# Mutating a minibinder against a Thalassomonas phosphoesterase

The target is the Swiss Army Knife 2H phosphoesterase domain-containing protein from Thalassomonas.

Target sequence: MNQTPKTILPSVLFGCYLLASGHVFALAEQADSGNKTFPVEKAPVLERIKKQQASGLLTPASSKRLSEKSAANVQKTLRVMPEKLTDSSGLVYLGAKVSEADLAPYLAELKQELADDFALFRQNQGKRDHFSFHMTLINPYEYQNLEINPEQLKQPLTVQLLGLGRVSAGKKTTYYVVAQSPDGQFFRQKQLLPPKDFHVTLGFDPQDVYGVSKGVETLLRGAELNQDSKVLTR

Starting minibinder: MSEEIEKEIKKRLAIGNLKGAIIRLFSFYGKKEEAEEFFKLLKKLAEENGIEELSKFESAEELFEGIRNSY

Here is the predicted structure of the unmutated complex.
């Protein structure tokens, strides 16, 4: 059931029974600590990933840098355009679209990670996000009460993609590319908003995980680069 | 807290519109004391309407941070 965009106050756009319950439940479950991450689950997904690594890549191309360092996090720099987007419940927010081509190496890594479950995780994200990818700059709740200078939407932002991240809560698991953007933080600072962790959601099952940090500490490989323990499945 | 705002939040919660109530909470962003006062009222009213999703948050700031870093 969609959230109604009509409210007694113009800012009340997230009032749908289904979505309100689902979203608030996810937030309530995830709001213990901003930096908490859950351990890698030893679900059948991980065992199947190991068996299915030979299934190949779904995306057509990878960067030359990636072919040289299969064990390291892929890092890329993008320029993206801030724009108004609409979430699945009809709420307007500010984000930047990211092309599938720019995400190809991360999608390839996700395919290796998820094996037979890759299609399911991808389809769930595609259905939620209108079969596109984005990085959120200002979430719908923050946006409702802001006055954004339209000239800010005309300036591209530089974004660094740092690698594949993951977080789980209960039976939910979500994968994303961890991102950093000093330009994105400055964009937020102009609105008197605190800094946030940036990311680009790639897939989840059954639903995305909210209320938790999705920053550099959640990188499958990057957060453990200087440790001998191996949480990442390679 | 104005009587008008409280009546509106009661109406939104009675029809299960928790998202709309959270949007109203964000109108107090940056106004720490007002946000925490509103959050306490919101939790109480949500509980009275059988909405338990907010019981896990101890403060408005905890809710703000969770949303900020996961969207």
């Amino acid at each position: 059931m969609n959230q109604t965009p009509k409210t007694i106050l113009p800012s009340v756009l997230f009032g749908c029974y289904l979505l309100a319950s689902g979203h608030v439940f996810a937030l309530a479950e995830q709001a213990d600590s901003g930096n908490k991450t859950f351990p890698v689950e030893k679900a059948p997904v991980l065992e199947r990933i190991k068996k299915q690594q030979a299934s190949g890549l779904l995306t057509p191309a990878s960067s030359k840098r990636l072919s040289e360092k299969s064990a390291a996090n892929v890092q890329k720099t993008l320029r993206v355009m801030p724009e108004k987007l609409t979430d699945s419940s009809g709420l307007v927010y500010l984000g930047a679209k990211v092309s599938e081509a720019d995400l190809a190496p991360y999608l390839a890594e996700l395919k290796q990670e998820l094996a037979d479950d890759f299609a399911l995780f991808r389809q769930n994200q595609g259905k939620r996000d209108h079969f596109s990818f984005h990085m959120t700059l200002i979430n719908p709740y923050e946006y409702q009460n802001l006055e954004i200078n339209p000239e800010q939407l005309k300036q591209p932002l530089t974004v660094q993609l740092l690698g594949l991240g993951r977080v789980s809560a209960g039976k939910k698991t979500t994968y994303y590319v961890v991102a950093q953007s000093p330009d994105g933080q400055f964009f937020r600072q102009k609105q008197l908003l605190p800094p946030k962790d940036f990311h680009v959601t790639l897939g989840f099952d059954p639903q995305d995980v909210y209320g938790v940090s999705k920053g550099v500490e959640t990188l499958l490989r990057g957060a453990e680069l200087n440790q001998d323990s191996k949480v990442l499945t390679r | 807290m104005s009587e008008e705002i409280e009546k509106e939040i009661k109406k939104r919660l009675a029809i299960g519109n928790l998202k709309g109530a959270i949007i109203r909470l964000f109108s107090f962003y940056g106004k720490k004391e007002e946000a925490e006062e509103f959050f306490k009222l919101l939790k109480k009213l949500a509980e009275e309407n059988g909405i338990e999703e907010l019981s896990k948050f101890e403060s408005a700031e905890e809710l703000f941070e969770g949303i900020r870093n996961s969207y």

Everything said here about structures and binding comes from computational prediction, not measurement.

## F26E

F26, in the binder's second helix, rests against target Y141 and E142. How does glutamate here affect binding?

Result: Predicted binding strength drops sharply.

The binder no longer has a reliable placement. Losing an aromatic ring and putting negative charge near E142 could both hurt.

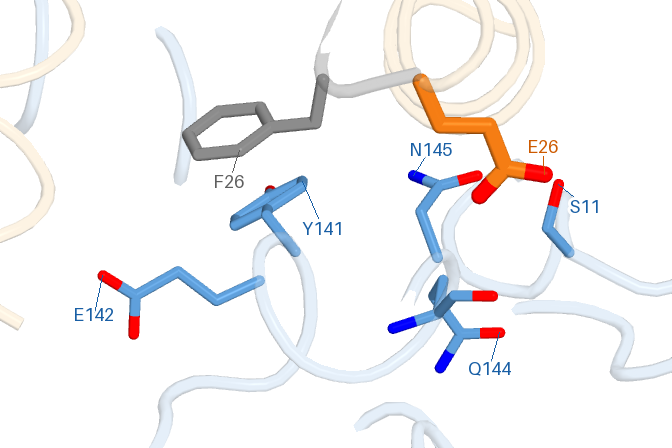
F26E overlaid on the earlier pose near target Y141 and E142, with the old side chain gray, the new one orange and target residues blue. Here and below, any dashes link polar atoms that lie close in one sampled model; only those that persist from model to model count as bonds in the text.

## F26L + K56R

Binder F26 becomes leucine, while K56, which forms a salt bridge from helix 4 to target E29, becomes arginine. Does this compromise binding?

Result: Yes, severely, in the prediction.

Again no dependable pose emerges. Leucine may be a poor substitute for the ring against Y141, though K56R could also be responsible.

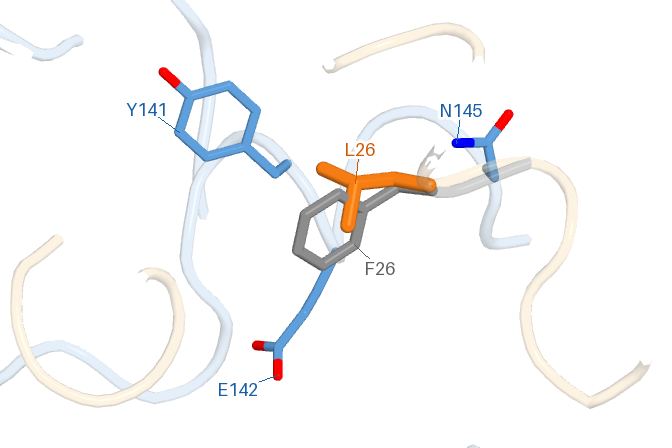
F26L overlaid on the earlier pose, with target Y141, E142 and N145.

## Y29A + E62P

Binder loop residue Y29 lies against target L193 and P194; E62, in helix 5, has no lasting target contact. Do alanine and proline improve complementarity?

Result: No, modelled binding is much worse.

The docking becomes uncertain. Alanine removes most of a hydrophobic side chain and proline can disrupt a helix, so either might explain it.

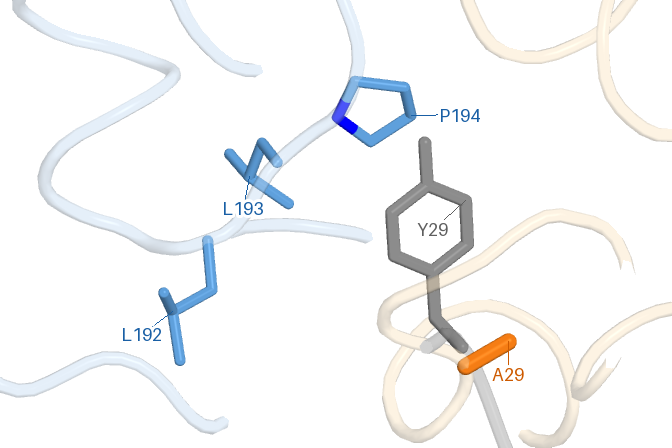
Y29A beside target L192, L193 and P194.

## I22A

Binder I22, in helix 2, presses on target Y141. What does shrinking it to alanine do to the interaction?

Result: The predicted interaction loosens.

A22 loses steady contact and the binder shifts. Its I23 trades packing against target Q144 for a backbone hydrogen bond, and F26 leaves target E142. Alanine is probably too short to support this patch.

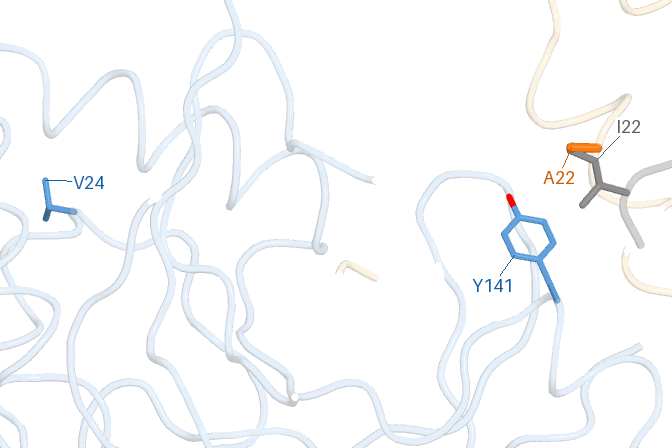
I22A with target V24 and Y141.

## G16E

G16 sits in the loop before the binder's second helix, without consistently touching the target. What is the impact of glutamate?

Result: Computed binding strength falls steeply.

The complex has no trustworthy arrangement, and lost contacts cannot explain that. Glycine may allow a backbone turn that other residues resist.

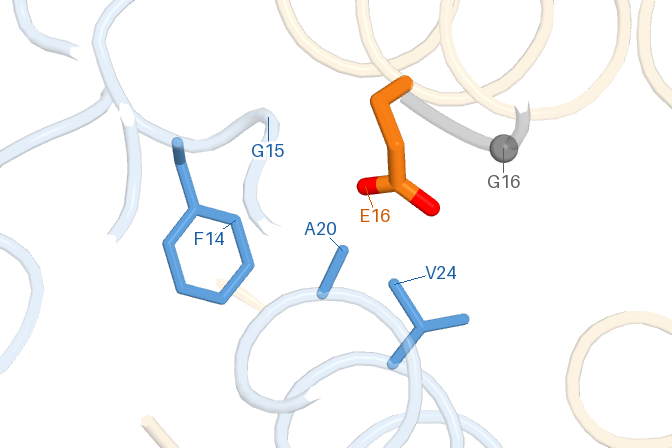
G16E overlaid on the earlier pose, near target F14, G15, A20 and V24.

## G16S + E65N

Binder G16 now becomes serine, and E65 in helix 5 becomes asparagine. Neither original residue holds a target contact. Does binding suffer?

Result: Yes, predicted binding is badly compromised.

No convincing pose remains. This fits a need for glycine at 16, although E65N's share is unknown.

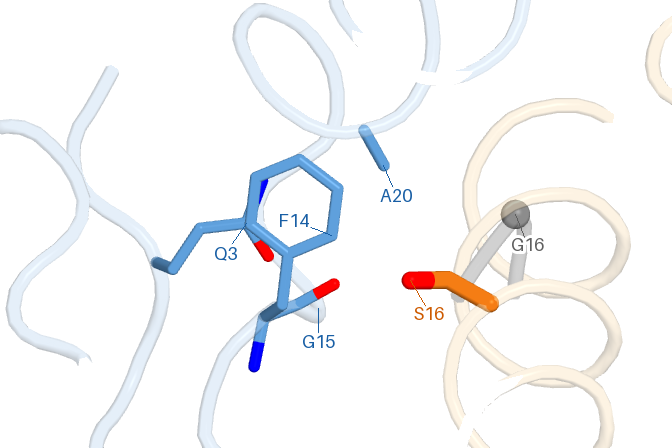
G16S overlaid on the earlier pose, near target F14, G15 and A20.

## I23G + Y71F

Binder I23 contacts target Y141 and Q144 and makes a backbone hydrogen bond to N145. The terminal Y71 lies against target N139, P140 and Y141, with a backbone hydrogen bond to K196. Do glycine and phenylalanine fit better?

Result: No, modelled binding worsens.

In a shifted pose, F71 keeps those contacts and adds target Y210, while G23 has only a backbone hydrogen bond to Q144. Lost packing at 23 is a plausible cause, but the missing tyrosine hydroxyl may also matter.

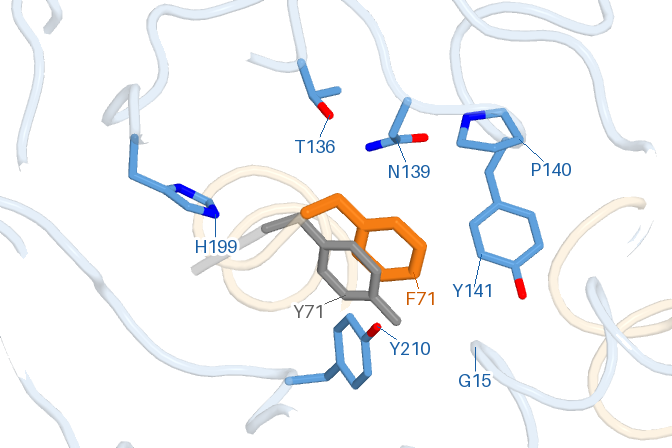
Y71F among target N139, P140, Y141 and Y210.

## E53I

E53, in the binder's fourth helix, leans on target F25. What does isoleucine do to the interaction?

Result: It tightens the predicted interaction.

The binder repositions, and I53 meets target L27, A28 and A31. These nonpolar helical residues probably suit a hydrocarbon side chain better than a charged one. E53I carries forward in the best design so far.

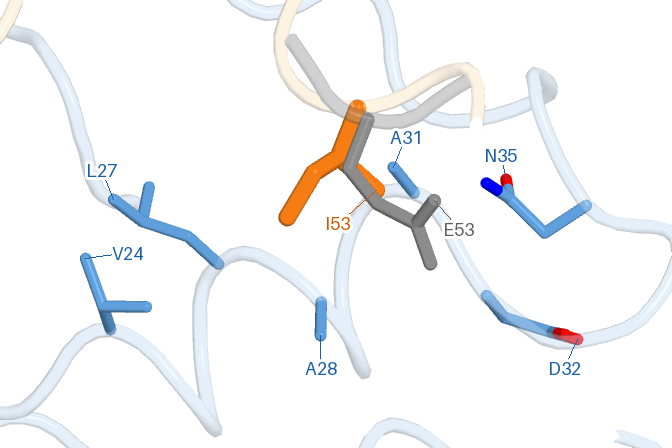
E53I near target L27, A28 and A31, with the old binder overlaid on the new pose.

## E62Q

Binder E62 still has no stable target partner. How does its neutral counterpart, glutamine, affect binding?

Result: Predicted strength is essentially unaffected.

The pose moves, but Q62 finds no partner either, suggesting that charge matters little here. The mutation is not kept.

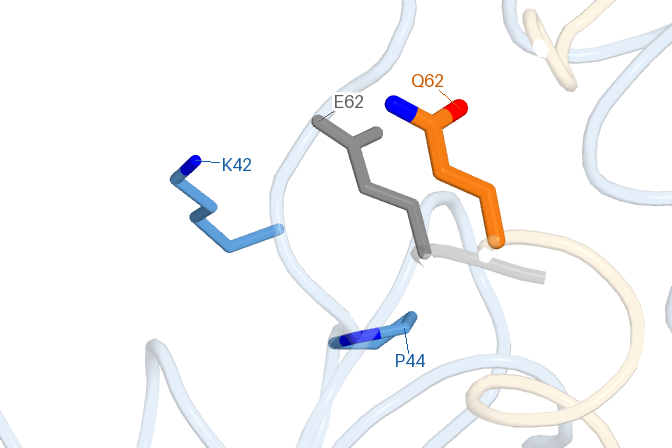
E62Q with target K42 and P44.

## I22L

Binder I22, still against target Y141, becomes its isomer leucine. Does that compromise binding?

Result: Yes, computed binding weakens.

L22 touches Y141 and also target L27 in an altered pose, so contacts alone do not explain the loss. Given the alanine result, isoleucine's shape may matter as well as its size.

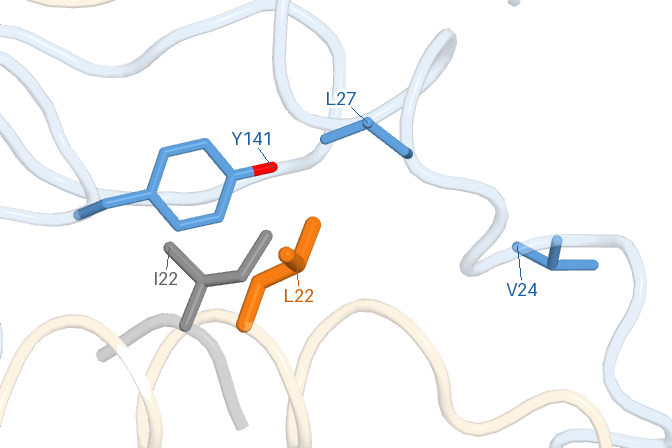
I22L with target V24, L27 and Y141.

## I15A + I23L

Binder I15, in helix 1, makes no persistent target contact. I23 now touches target L91, Y141 and Q144, with its backbone bonded to N145. Do alanine and leucine improve complementarity?

Result: No, predicted binding is about the same.

L23 retains Y141 and Q144, loses L91 and moves its hydrogen bond to Q144. As the binder shifts, F26 gains a backbone hydrogen bond to target N145 and Y71 bonds to D87, while I53 leaves A31. Gains and losses may cancel. Neither mutation is kept.

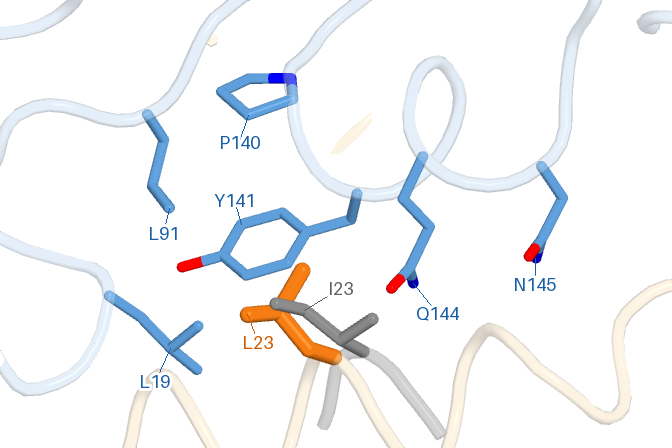
I23L near target L91, Y141, Q144 and N145.

## E65V + G66A

In binder helix 5, E65 has no steady target contact and G66 grazes target G211 and V212. What do valine and alanine do to the interaction?

Result: The modelled interaction tightens.

V65 has no lasting partner and A66 only brushes G211, but the pose changes. Binder N69 gains packing against target G211 and V212, and Y71 hydrogen-bonds to D87. Binder I23, I53 and R68 lose packing against L91, A31 and R188, respectively.

Alanine may steady the helix, or losing a charge may help; the pair cannot be separated. Both join E53I in the best design so far.

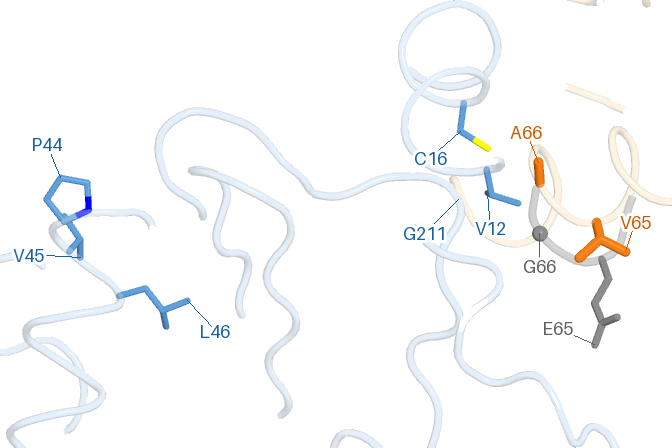
G66A and E65V with target V12, C16, V45 and G211.

## L63P

Binder L63, also in helix 5, has no sustained target contact. What is the impact of proline?

Result: Predicted binding strength decreases greatly.

The binder's position becomes unreliable. Proline lacks the backbone NH a helix needs, so the damage is probably to the binder's own structure.

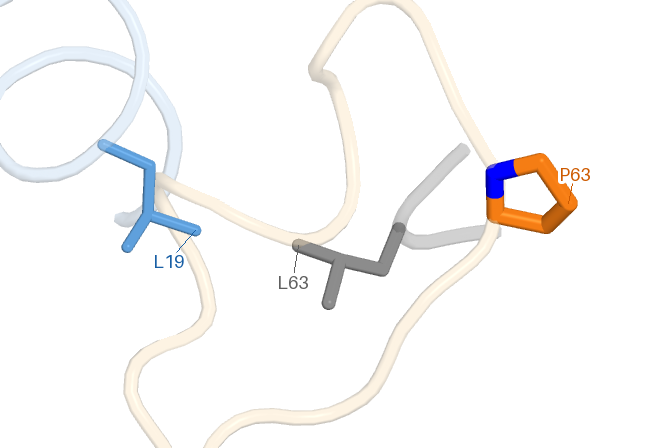
L63P overlaid on the earlier pose, with target L19.

## F57K

F57 occupies the binder loop after helix 4, with no regular target contact in this design. Does lysine compromise binding?

Result: Yes, computed binding is far weaker.

No credible pose is found. Interface contacts offer no explanation, but the ring may support the binder's hydrophobic core, where a charge would be costly.

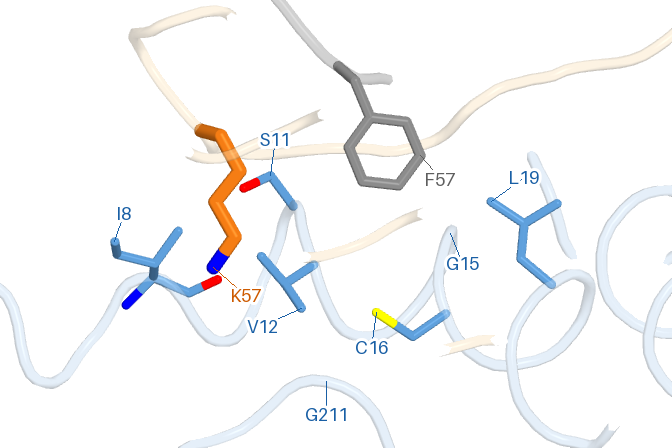
F57K overlaid on the earlier pose, near target V12, G15, C16 and L19.

## K19M

Binder K19, in helix 2, hydrogen-bonds to target S89 and lies along L91 and Y141. Does methionine improve the fit?

Result: No, predicted binding worsens greatly.

With the binder displaced, M19 keeps Y141 but exchanges S89 and L91 for target A20, S21 and V24. Lysine's amino group, which methionine lacks, likely helps hold this helix in register.

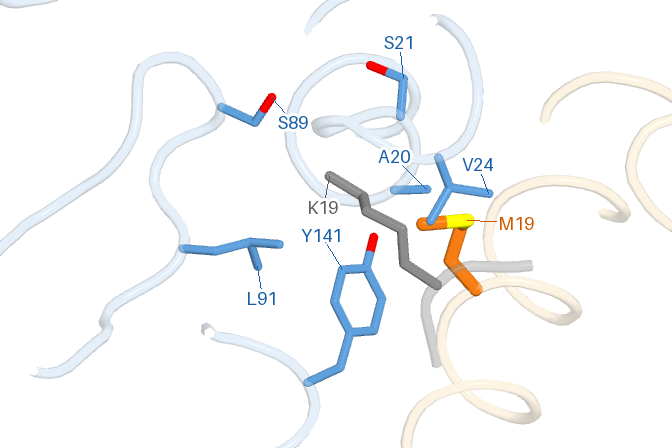
K19M with target A20, S21, V24, S89, L91 and Y141.

## Y29L

Binder Y29 now rests only on target P194. What does leucine do to the interaction?

Result: It tightens the predicted interaction.

The pose shifts, and L29 lightly touches target E142, L193 and P194. Such faint contacts do not explain the gain; a more compact hydrophobic residue may let the binder settle better. Y29L is kept.

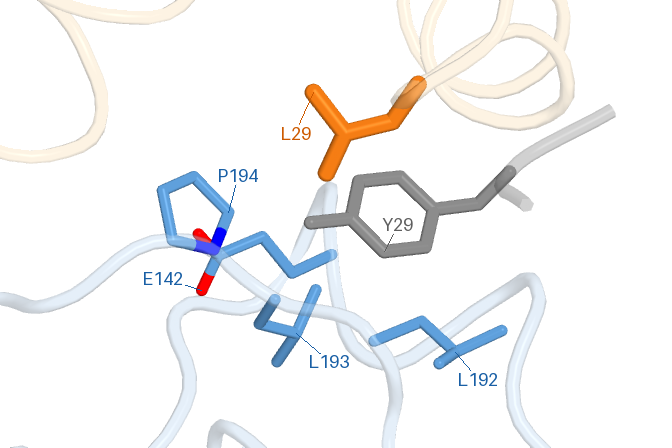
Y29L with target E142, L192, L193 and P194.

## What this target wants

The best design overall carries Y29L + E53I + E65V + G66A. It is predicted to bind far better than the start, with a confidently modelled interface.

Final sequence: MSEEIEKEIKKRLAIGNLKGAIIRLFSFLGKKEEAEEFFKLLKKLAEENGIEILSKFESAEELFVAIRNSY

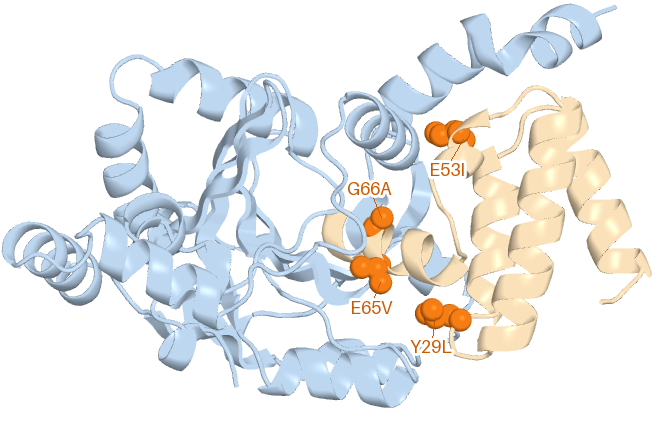
The final complex, with the target pale blue, the binder pale orange and mutated side chains as orange spheres.

The predictions favor hydrophobic cover around target Y141: isoleucine at binder position 22, phenylalanine at 26, and isoleucine or perhaps leucine at 23. Beside these, they favor lysine at 19 to hydrogen-bond with target S89.

A second patch lies along target V24 to A28, where binder position 53 does better with isoleucine than glutamate. In the final model, binder F57 and A66 also meet target L27, and K56 pairs with D32. At the binder's tail, N69 and S70 hydrogen-bond to target G211, and Y71 to D87, though none was tested alone.

Elsewhere, the predictions favor leucine over tyrosine at binder position 29, V65 together with A66, and keeping G16. They argue against proline in helix 5, charge at 26 or 57, and trimming 22 to alanine, even though some of these positions showed no steady target contact when mutated.